# Refining a minibinder against a Corynebacterium TM2 domain protein

The target was a TM2 domain-containing protein from Corynebacterium, and the sequence used may represent just one domain of it.

Target sequence: MTNPYSNQQQQVDPAVLQRAQMQYDDRKKNQTVMWLLWLFLGYIGAHRYYLGNTGYAIGMTLTLGGLGMWALIDAFLINKAYARKNDEIRHRVFAENGVANM

The site was mostly helical and rich in aromatic and aliphatic side chains, with a short loop of glycines and leucines and a few basic residues. The binder had 86 residues in four helices.

Starting binder: GLSKFAKALLAIIELLKDEDADEDEYSKAMIKQSPILPKEMSEEIFEKQKDFKIEIAKNAGYYDDDELREKIIDFLETLVEIEANQ

Co-folded model of the target and the binder:
């Protein structure tokens, strides 16, 4: 049976969604890795480099994170940054597979 | 007068209490304060900071962001008290 029900407004082929989801799962950032980078290398902003927040991370590197104080402050900000980065990755992956942001 | 270290901590606490502050404001504030904080940090405060970070790391993926902010504010207020009692 052909799939005549694909349309531009509402429906996305389930096979396309599954492929996009699998690609996203492969590319998304790992939260545990982020927190380990924060703990061991947070003073140079390693967790921020991992998230692609390069300007922010350069500031941490150049100041040595105030010997950890900047990393300490960053602790309540980086879960949101993590979520924002993965939302960006999800949007990009789904767009590459022809899925409009609905 | 308050020491430079205590003033730096109070500025950071004020920033943490500002719900409208974005990451650019945090970055600017920390660049300004970061050279002051290590120069003036006592050994006691340095060790307390390290212990607190370990505690956060053990539980950080499970804390709500508001819980983390409150814990950090409380910790910094403790450091201000330690500094003020010198």
């Amino acid at each position: 049976m052909t799939n005549p029900y694909s349309n531009q407004q509402q429906q996305v082929d389930p096979a396309v969604l599954q492929r996009a989801q699998m690609q996203y799962d492969d590319r998304k950032k790992n939260q545990t890795v982020m927190w380990l980078l924060w703990l061991f290398l947070g003073y140079i902003g390693a967790h921020r480099y991992y998230l692609g927040n390069t300007g922010y991370a350069i500031g941490m590197t150049l100041t040595l994170g105030g010997l950890g104080m900047w990393a300490l402050i960053d602790a309540f900000l980086i879960n949101k940054a993590y979520a924002r980065k993965n939302d960006e990755i999800r949007h990009r992956v789904f767009a590459e597979n022809g899925v409009a942001n609905m | 007068g308050l020491s430079k270290f205590a003033k730096a901590l109070l500025a950071i606490i004020e920033l943490l209490k500002d719900e409208d502050a974005d990451e650019d404001e945090y970055s600017k504030a920390m660049i300004k304060q970061s050279p002051i904080l290590p120069k003036e940090m006592s050994e006691e405060i340095f060790e307390k900071q390290k212990d607190f970070k370990i505690e956060i790391a053990k539980n950080a993926g499970y804390y709500d962001d508001d819980e983390l902010r409150e814990k950090i504010i409380d910790f910094l207020e403790t450091l201000v008290e330690i500094e003020a009692n010198q």

All structures and binding outcomes here came from computation, and none was measured in an experiment. A script chose the changes, and each variant was built on and compared with the reference, meaning the best design up to that point. Changes always refer to the binder, and target residues are labelled as such. Because changes came in groups, explanations for the outcomes are inferences.

## Lys53→Glu, Leu68→Asn and Phe75→Val

The modeled complex suggested that these changes greatly loosened binding. In helix 3, Lys53 had lain against target Trp38 and Leu72, while in helix 4, Leu68 had met target Phe76 and Phe75 had met target Leu72. The shorter replacements only grazed the target, probably leaving greasy surface uncovered.

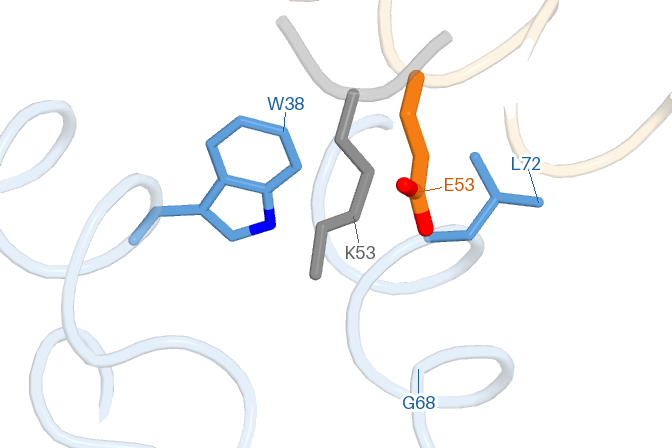
Lys53→Glu near target Trp38, Gly68 and Leu72, with the old side chain gray, the new one orange and target residues blue, as in all close-ups. These views use one predicted model apiece and draw its polar contacts as dashes; the text counts only contacts that most of the models share.

## Ile31→Tyr and Arg69→Met

Relative to the reference, this pair made the predicted interaction much weaker. Position 31 in helix 2 traded target Trp70 for Thr63, while Met69 in helix 4 still touched target Phe76. Binder Tyr26 and Met30 lost contacts with target Phe76 and Ile73 respectively, suggesting that helix 2 sat less snugly.

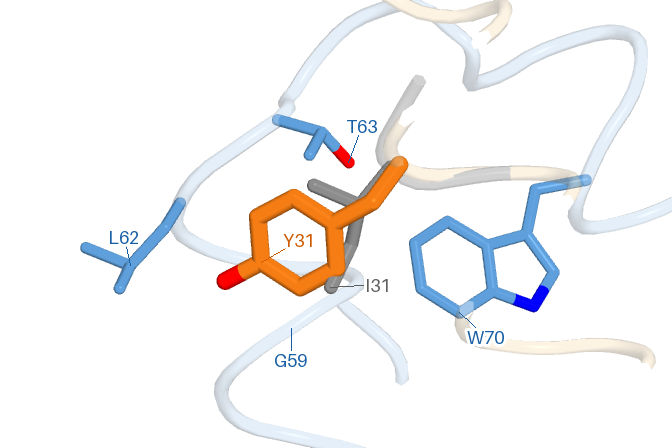
Ile31→Tyr with target Gly59, Leu62, Thr63 and Trp70.

## Leu68→Glu, Phe75→Leu and Leu76→Val

Upon these helix 4 changes, the complex was predicted to form far less readily, and the binder could not be placed reliably. A charge replaced the leucine against target Phe76, and the side chains facing target Leu72, Met69 and Ile73 shrank. Either could have undermined hydrophobic packing.

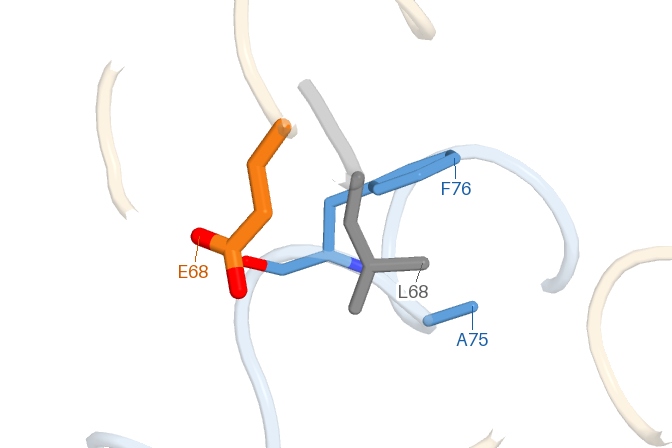
Leu68→Glu with target Ala75 and Phe76.

## Phe52→Trp, Tyr63→Thr and Arg69→Val

The predicted consequence of this trio was severely weakened binding, with no trustworthy arrangement of the complex. Phe52 in helix 3 had rested on target Leu72, the loop residue Tyr63 had brushed target Asn79, and Arg69 had leaned on target Phe76. Valine may have been too short to replace arginine there.

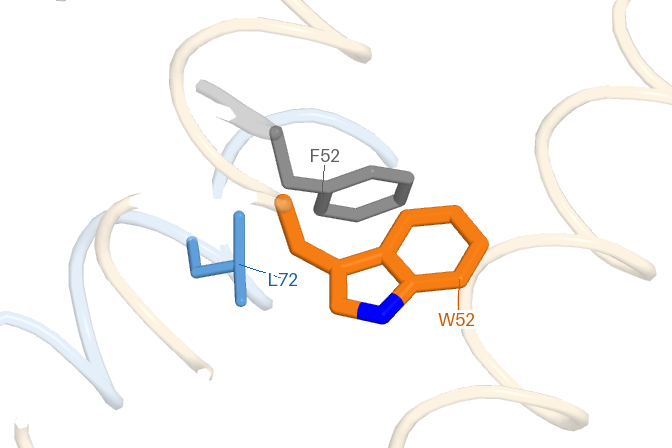
Phe52→Trp with target Leu72.

## Met30→Tyr, Phe46→Tyr and Asp65→Gln

The computed affinity of this variant came out behind the reference. In helix 2, Tyr30 kept target Trp70 and hydrogen-bonded to target Thr63 and the Gly59 backbone, but gave up target Ile73. Tyr46 in helix 3 lost a faint contact with target Leu67, while Gln65 in helix 4 settled against target Phe76 and Lys80. New hydrogen bonds thus did not guarantee a gain.

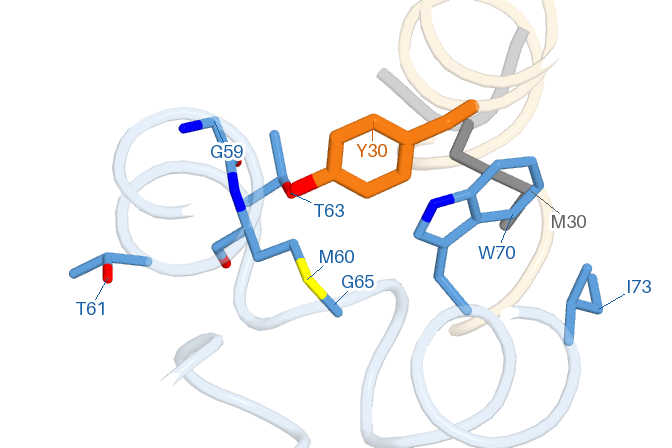
Met30→Tyr with target Gly59, Met60, Thr63, Trp70 and Ile73.

## Tyr26→Asp, Lys53→Tyr and Ala57→Gln

For this variant, the interface was predicted to bind far worse, and its geometry was uncertain. Tyr26 in helix 2 had covered target Ile73, Phe76 and Leu77, a patch ill suited to a small, charged aspartate. The bulkier helix 3 residues, beside target Trp38 and Leu39, may also have contributed.

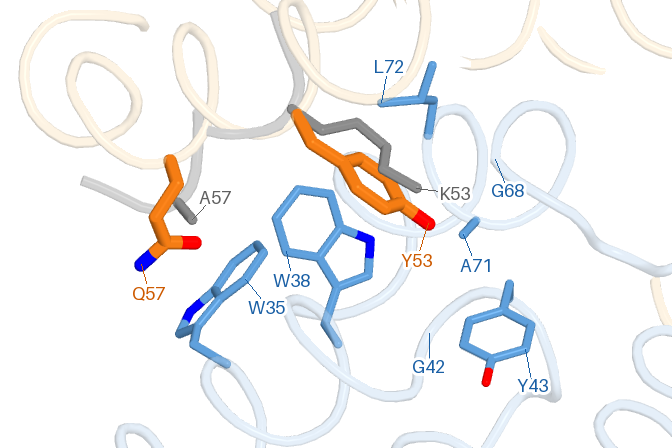
Lys53→Tyr and Ala57→Gln with target Trp35, Trp38 and Leu72.

## Ile56→Tyr, Asp65→Tyr and Arg69→Tyr

Modeling suggested that these tyrosines sharply loosened binding, leaving no dependable docked structure. Ile56 in helix 3 had packed against target Trp38, and the other two positions lay by target Phe76. Aromatic rings often suit such partners, but these may have lacked room.

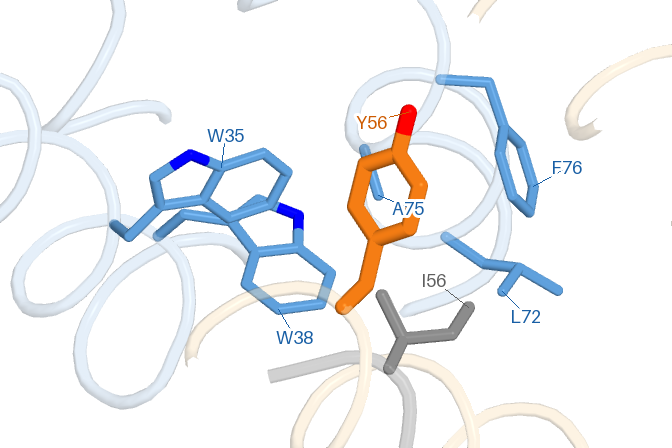
Ile56→Tyr with target Trp35, Trp38, Leu72 and Phe76.

## Tyr26→Gln, Arg69→Trp and Leu76→Met

Compared with the reference, these changes made the expected interaction much weaker, and no convincing binding mode emerged. Glutamine removed the ring spanning target Ile73, Phe76 and Leu77, while tryptophan added bulk beside target Phe76. Methionine's effect, at a position that had only skimmed the target, could not be separated out.

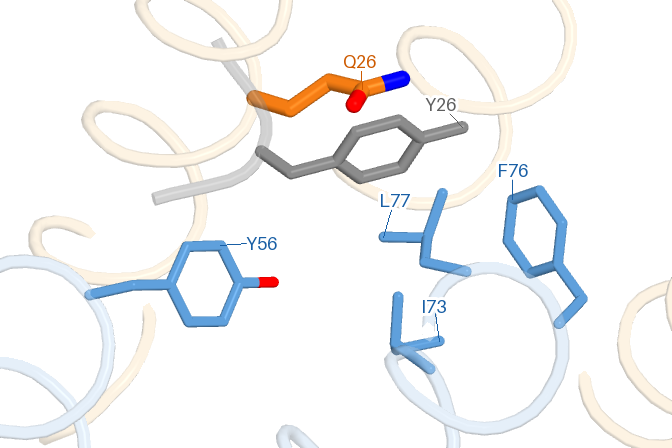
Tyr26→Gln, laid onto the earlier design's pose, with target Tyr56, Ile73, Phe76 and Leu77.

## Ala57→His and Leu76→Phe

With these changes, the complex was predicted to form more readily, and the variant became the reference. Ala57 had reached only target Leu39, whereas histidine also met target Trp35 and Trp38. The binder's new Phe76 pressed against target Met69, Leu72 and Ile73, where leucine had made glancing contact at most. Both rings plausibly filled spare space, and binder Lys53 gained hydrogen bonds to the backbone of target Trp38 and Leu39.

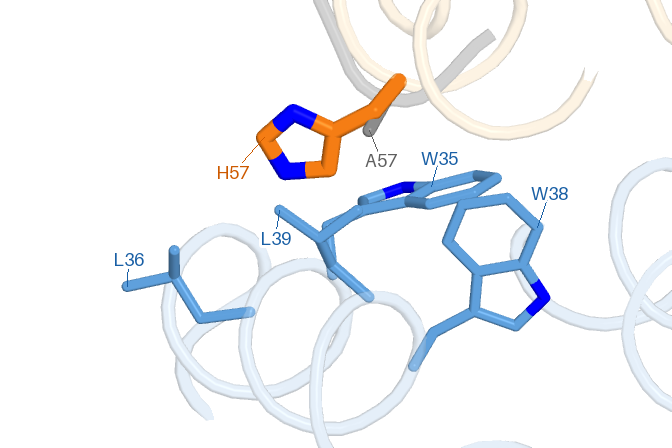
Ala57→His with target Trp35, Leu36, Trp38 and Leu39.

## Ser34→Ala, Lys39→His and Lys53→Arg

The computed consequence was essentially preserved binding, so the reference stayed. In helix 2, Ala34 kept serine's contact with target Thr63, and position 39 still had no stable partner. Arg53 lost the backbone hydrogen bonds but remained against target Trp38 and Leu72, hinting that a long, basic side chain sufficed.

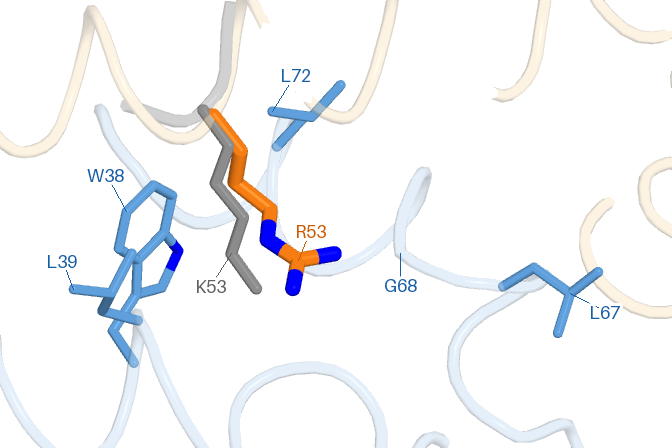
Lys53→Arg with target Trp38, Leu39 and Leu72.

## Tyr26→Phe, Leu68→Tyr and Ile72→Val

This variant's predicted affinity fell far behind the reference. Phe26 kept tyrosine's partners, and Tyr68 added target Ala75 to its contact with target Phe76. In helix 4, Val72 let go of target Ile73 and Phe76 and only brushed target Leu72. That loss may have mattered, but the contacts did not readily explain so large a drop.

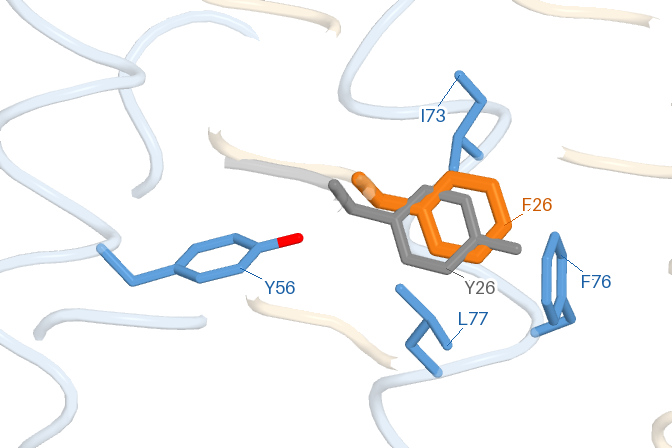
Tyr26→Phe with target Tyr56, Ile73, Phe76 and Leu77.

## Pro38→Lys, Leu68→Arg and Ile72→Thr

For this variant, the modeled interface bound better, and all three changes were carried forward. Lys38 in helix 2 touched target Gly66 as well as Leu67. Arg68 stretched across target Trp35, Ala75 and Phe76 and hydrogen-bonded to the Ala75 backbone, a good use of a long chain with a polar tip. Thr72 kept target Phe76 and exchanged target Ile73 for Leu72, so a smaller residue could work here.

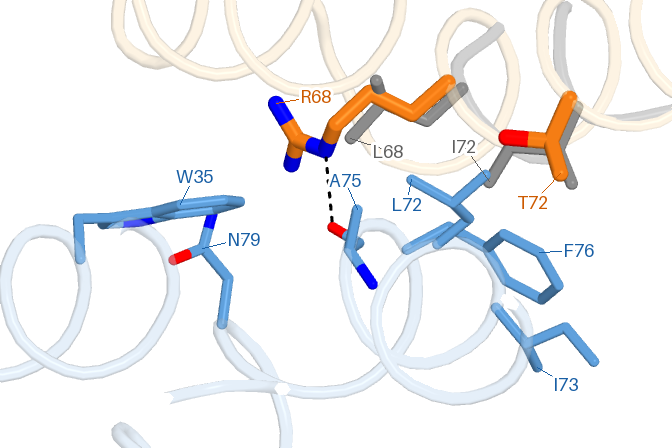
Leu68→Arg and Ile72→Thr with target Trp35, Leu72, Ile73, Ala75 and Phe76.

## Ile12→Leu, Phe76→Pro and Leu79→Pro

The model indicated that these changes drastically loosened binding, and it found no reliable placement. Ile12 in helix 1 had only skimmed target Ile73, but binder Phe76 and Leu79 had both rested on target Met69. Proline lacks the backbone amide hydrogen that helices rely on, so two of them probably distorted helix 4 besides removing its ring at 76.

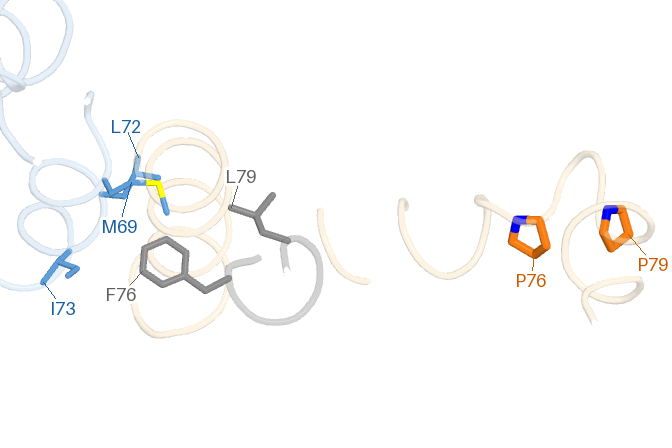
Phe76→Pro and Leu79→Pro, laid onto the earlier design's pose, with target Met69, Leu72 and Ile73.

## Met41→Ala and Ile56→Gln

Relative to the reference, this pair made the computed interaction weaker. The loop residue Met41 had covered target Leu67 and Met69, whereas alanine scarcely reached Leu67. Polar Gln56 kept only marginal contact with target Trp38. Both changes thinned the hydrophobic packing, a likely cause of the decline.

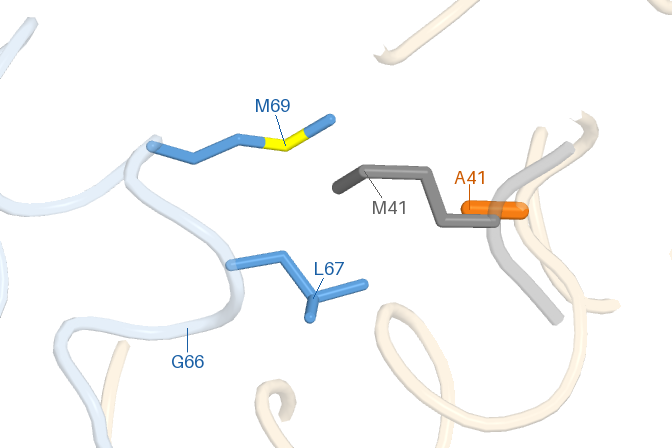
Met41→Ala with target Gly66, Leu67 and Met69.

## Leu9→Lys and Ile56→Met

After these changes, the complex was expected to form less readily. Lys9 in helix 1 still touched target Met69, but brought a charge to a nonpolar partner. Met56, although hydrophobic, largely slipped off target Trp38, suggesting that isoleucine's branched shape mattered too.

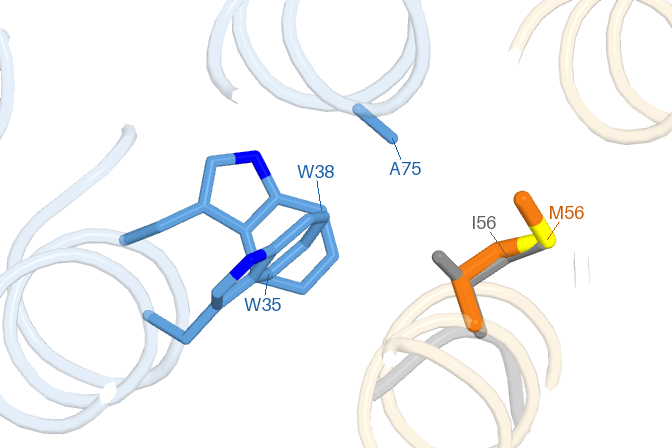
Ile56→Met with target Trp35, Trp38 and Ala75.

## Ile31→Val, Ser34→Asp and Lys53→Glu

The predicted result was weakened binding. Val31 held on to target Trp70, and Asp34 to target Thr63, but serine's hydrogen bond to the target Gly66 backbone disappeared. Glu53 retained only target Leu72, losing both packing and hydrogen bonds at target Trp38 and Leu39. Unlike lysine, a carboxylate cannot donate hydrogen bonds to backbone carbonyls.

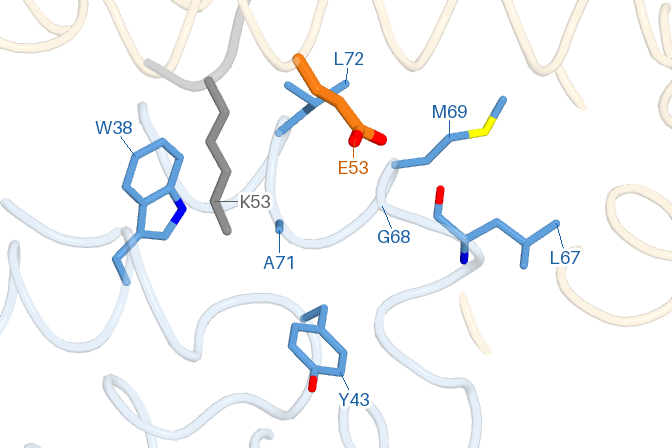
Lys53→Glu with target Trp38, Tyr43 and Leu72.

## Phe52→Trp and Arg69→Ser

In modeled affinity, this variant trailed the reference. Trp52 still met target Leu72 and Ser69 still met target Phe76, so their partners alone did not explain the result. Elsewhere, binder Gln49 lost its hydrogen bond to the target Met69 backbone and binder Arg68 lost packing with target Ala75, perhaps reflecting a small shift in fit.

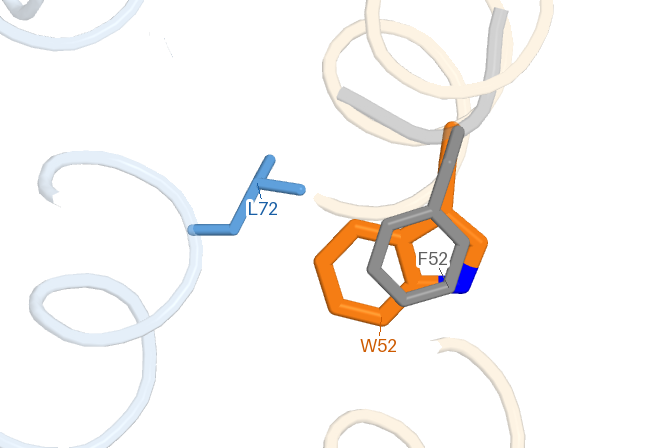
Phe52→Trp with target Leu72.

## Glu23→Phe, Tyr26→Met and Asp65→Glu

This variant's interface was computed to bind far worse. Glu23 in helix 2 had formed salt bridges with target Arg48 and Arg84, which phenylalanine could not replace. Met26 kept target Ile73 but abandoned target Phe76 and Leu77, while position 65 stayed peripheral. Losing charge pairing and aromatic coverage together probably accounted for the drop.

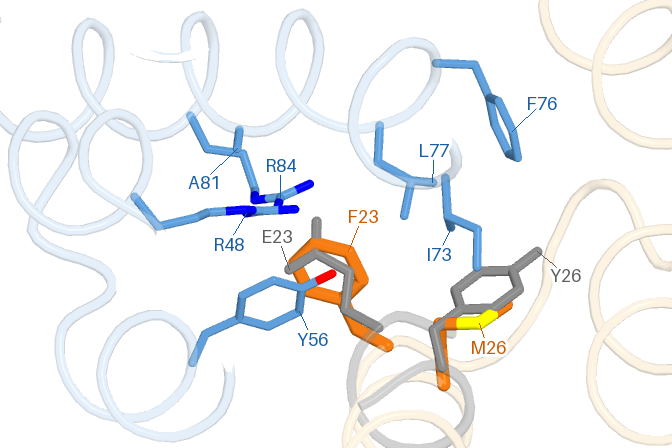
Glu23→Phe and Tyr26→Met with target Arg48, Ile73, Phe76, Leu77 and Arg84.

## Leu16→Met, Ile31→Gln and Ala60→His

The modeled complex suggested that these changes tightened binding, and they were kept. Each position retained its target partners: Ile73 and Phe76 for Met16 in helix 1, Trp70 for Gln31, and Trp35 for His60 in helix 3. Histidine may have covered the tryptophan more fully than alanine did, but other contacts were both gained and lost, and the source of the improvement remained unclear.

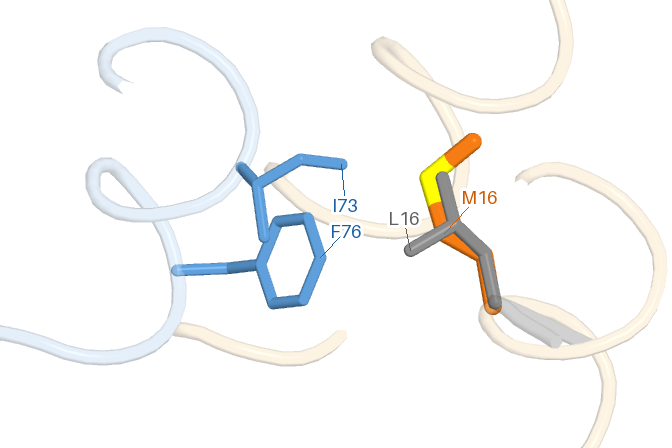
Leu16→Met with target Ile73 and Phe76.

## The resulting design

That last variant was the best overall. It had a confidently modeled interface and was predicted to bind far better than the start. It carried Leu16→Met, Ile31→Gln, Pro38→Lys, Ala57→His, Ala60→His, Leu68→Arg, Ile72→Thr and Leu76→Phe.

Final binder: GLSKFAKALLAIIELMKDEDADEDEYSKAMQKQSPILKKEMSEEIFEKQKDFKIEIHKNHGYYDDDERREKTIDFFETLVEIEANQ

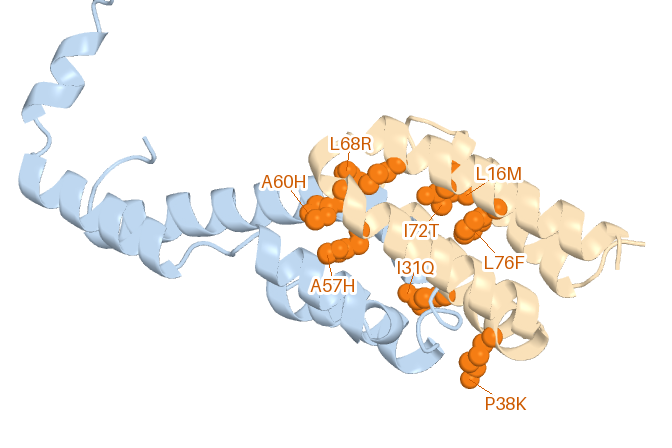
The final complex, with the target pale blue, the binder pale orange and side chains that differ from the start as orange spheres.

## What this target wants from a binder

The predictions favored broad coverage of the target's hydrophobic helices. Binder Tyr26 spanned target Ile73, Phe76 and Leu77, while binder Phe52, Phe75 and Phe76 converged on target Leu72. Around target Trp35 and Trp38, the preferred binder residues were a branched Ile56, histidines at 57 and 60, and lysine or arginine at 53. Arginines at binder positions 68 and 69 suited target Phe76, and methionines at 30 and 41 covered target Trp70 and Met69 respectively.

Polar contacts complemented this packing. Binder Glu23 paired with target Arg48 and Arg84, and binder Gln49, Lys53 and Arg68 hydrogen-bonded to the target backbone.

The predictions disfavored acidic residues at binder positions 26, 53 and 68, prolines within helix 4, and smaller side chains at 41 and 75. Every variant that replaced Tyr26, Ile56 or Arg69 also fared worse. Since no change was tested alone, these preferences are best read as patterns across combinations that still need experimental testing.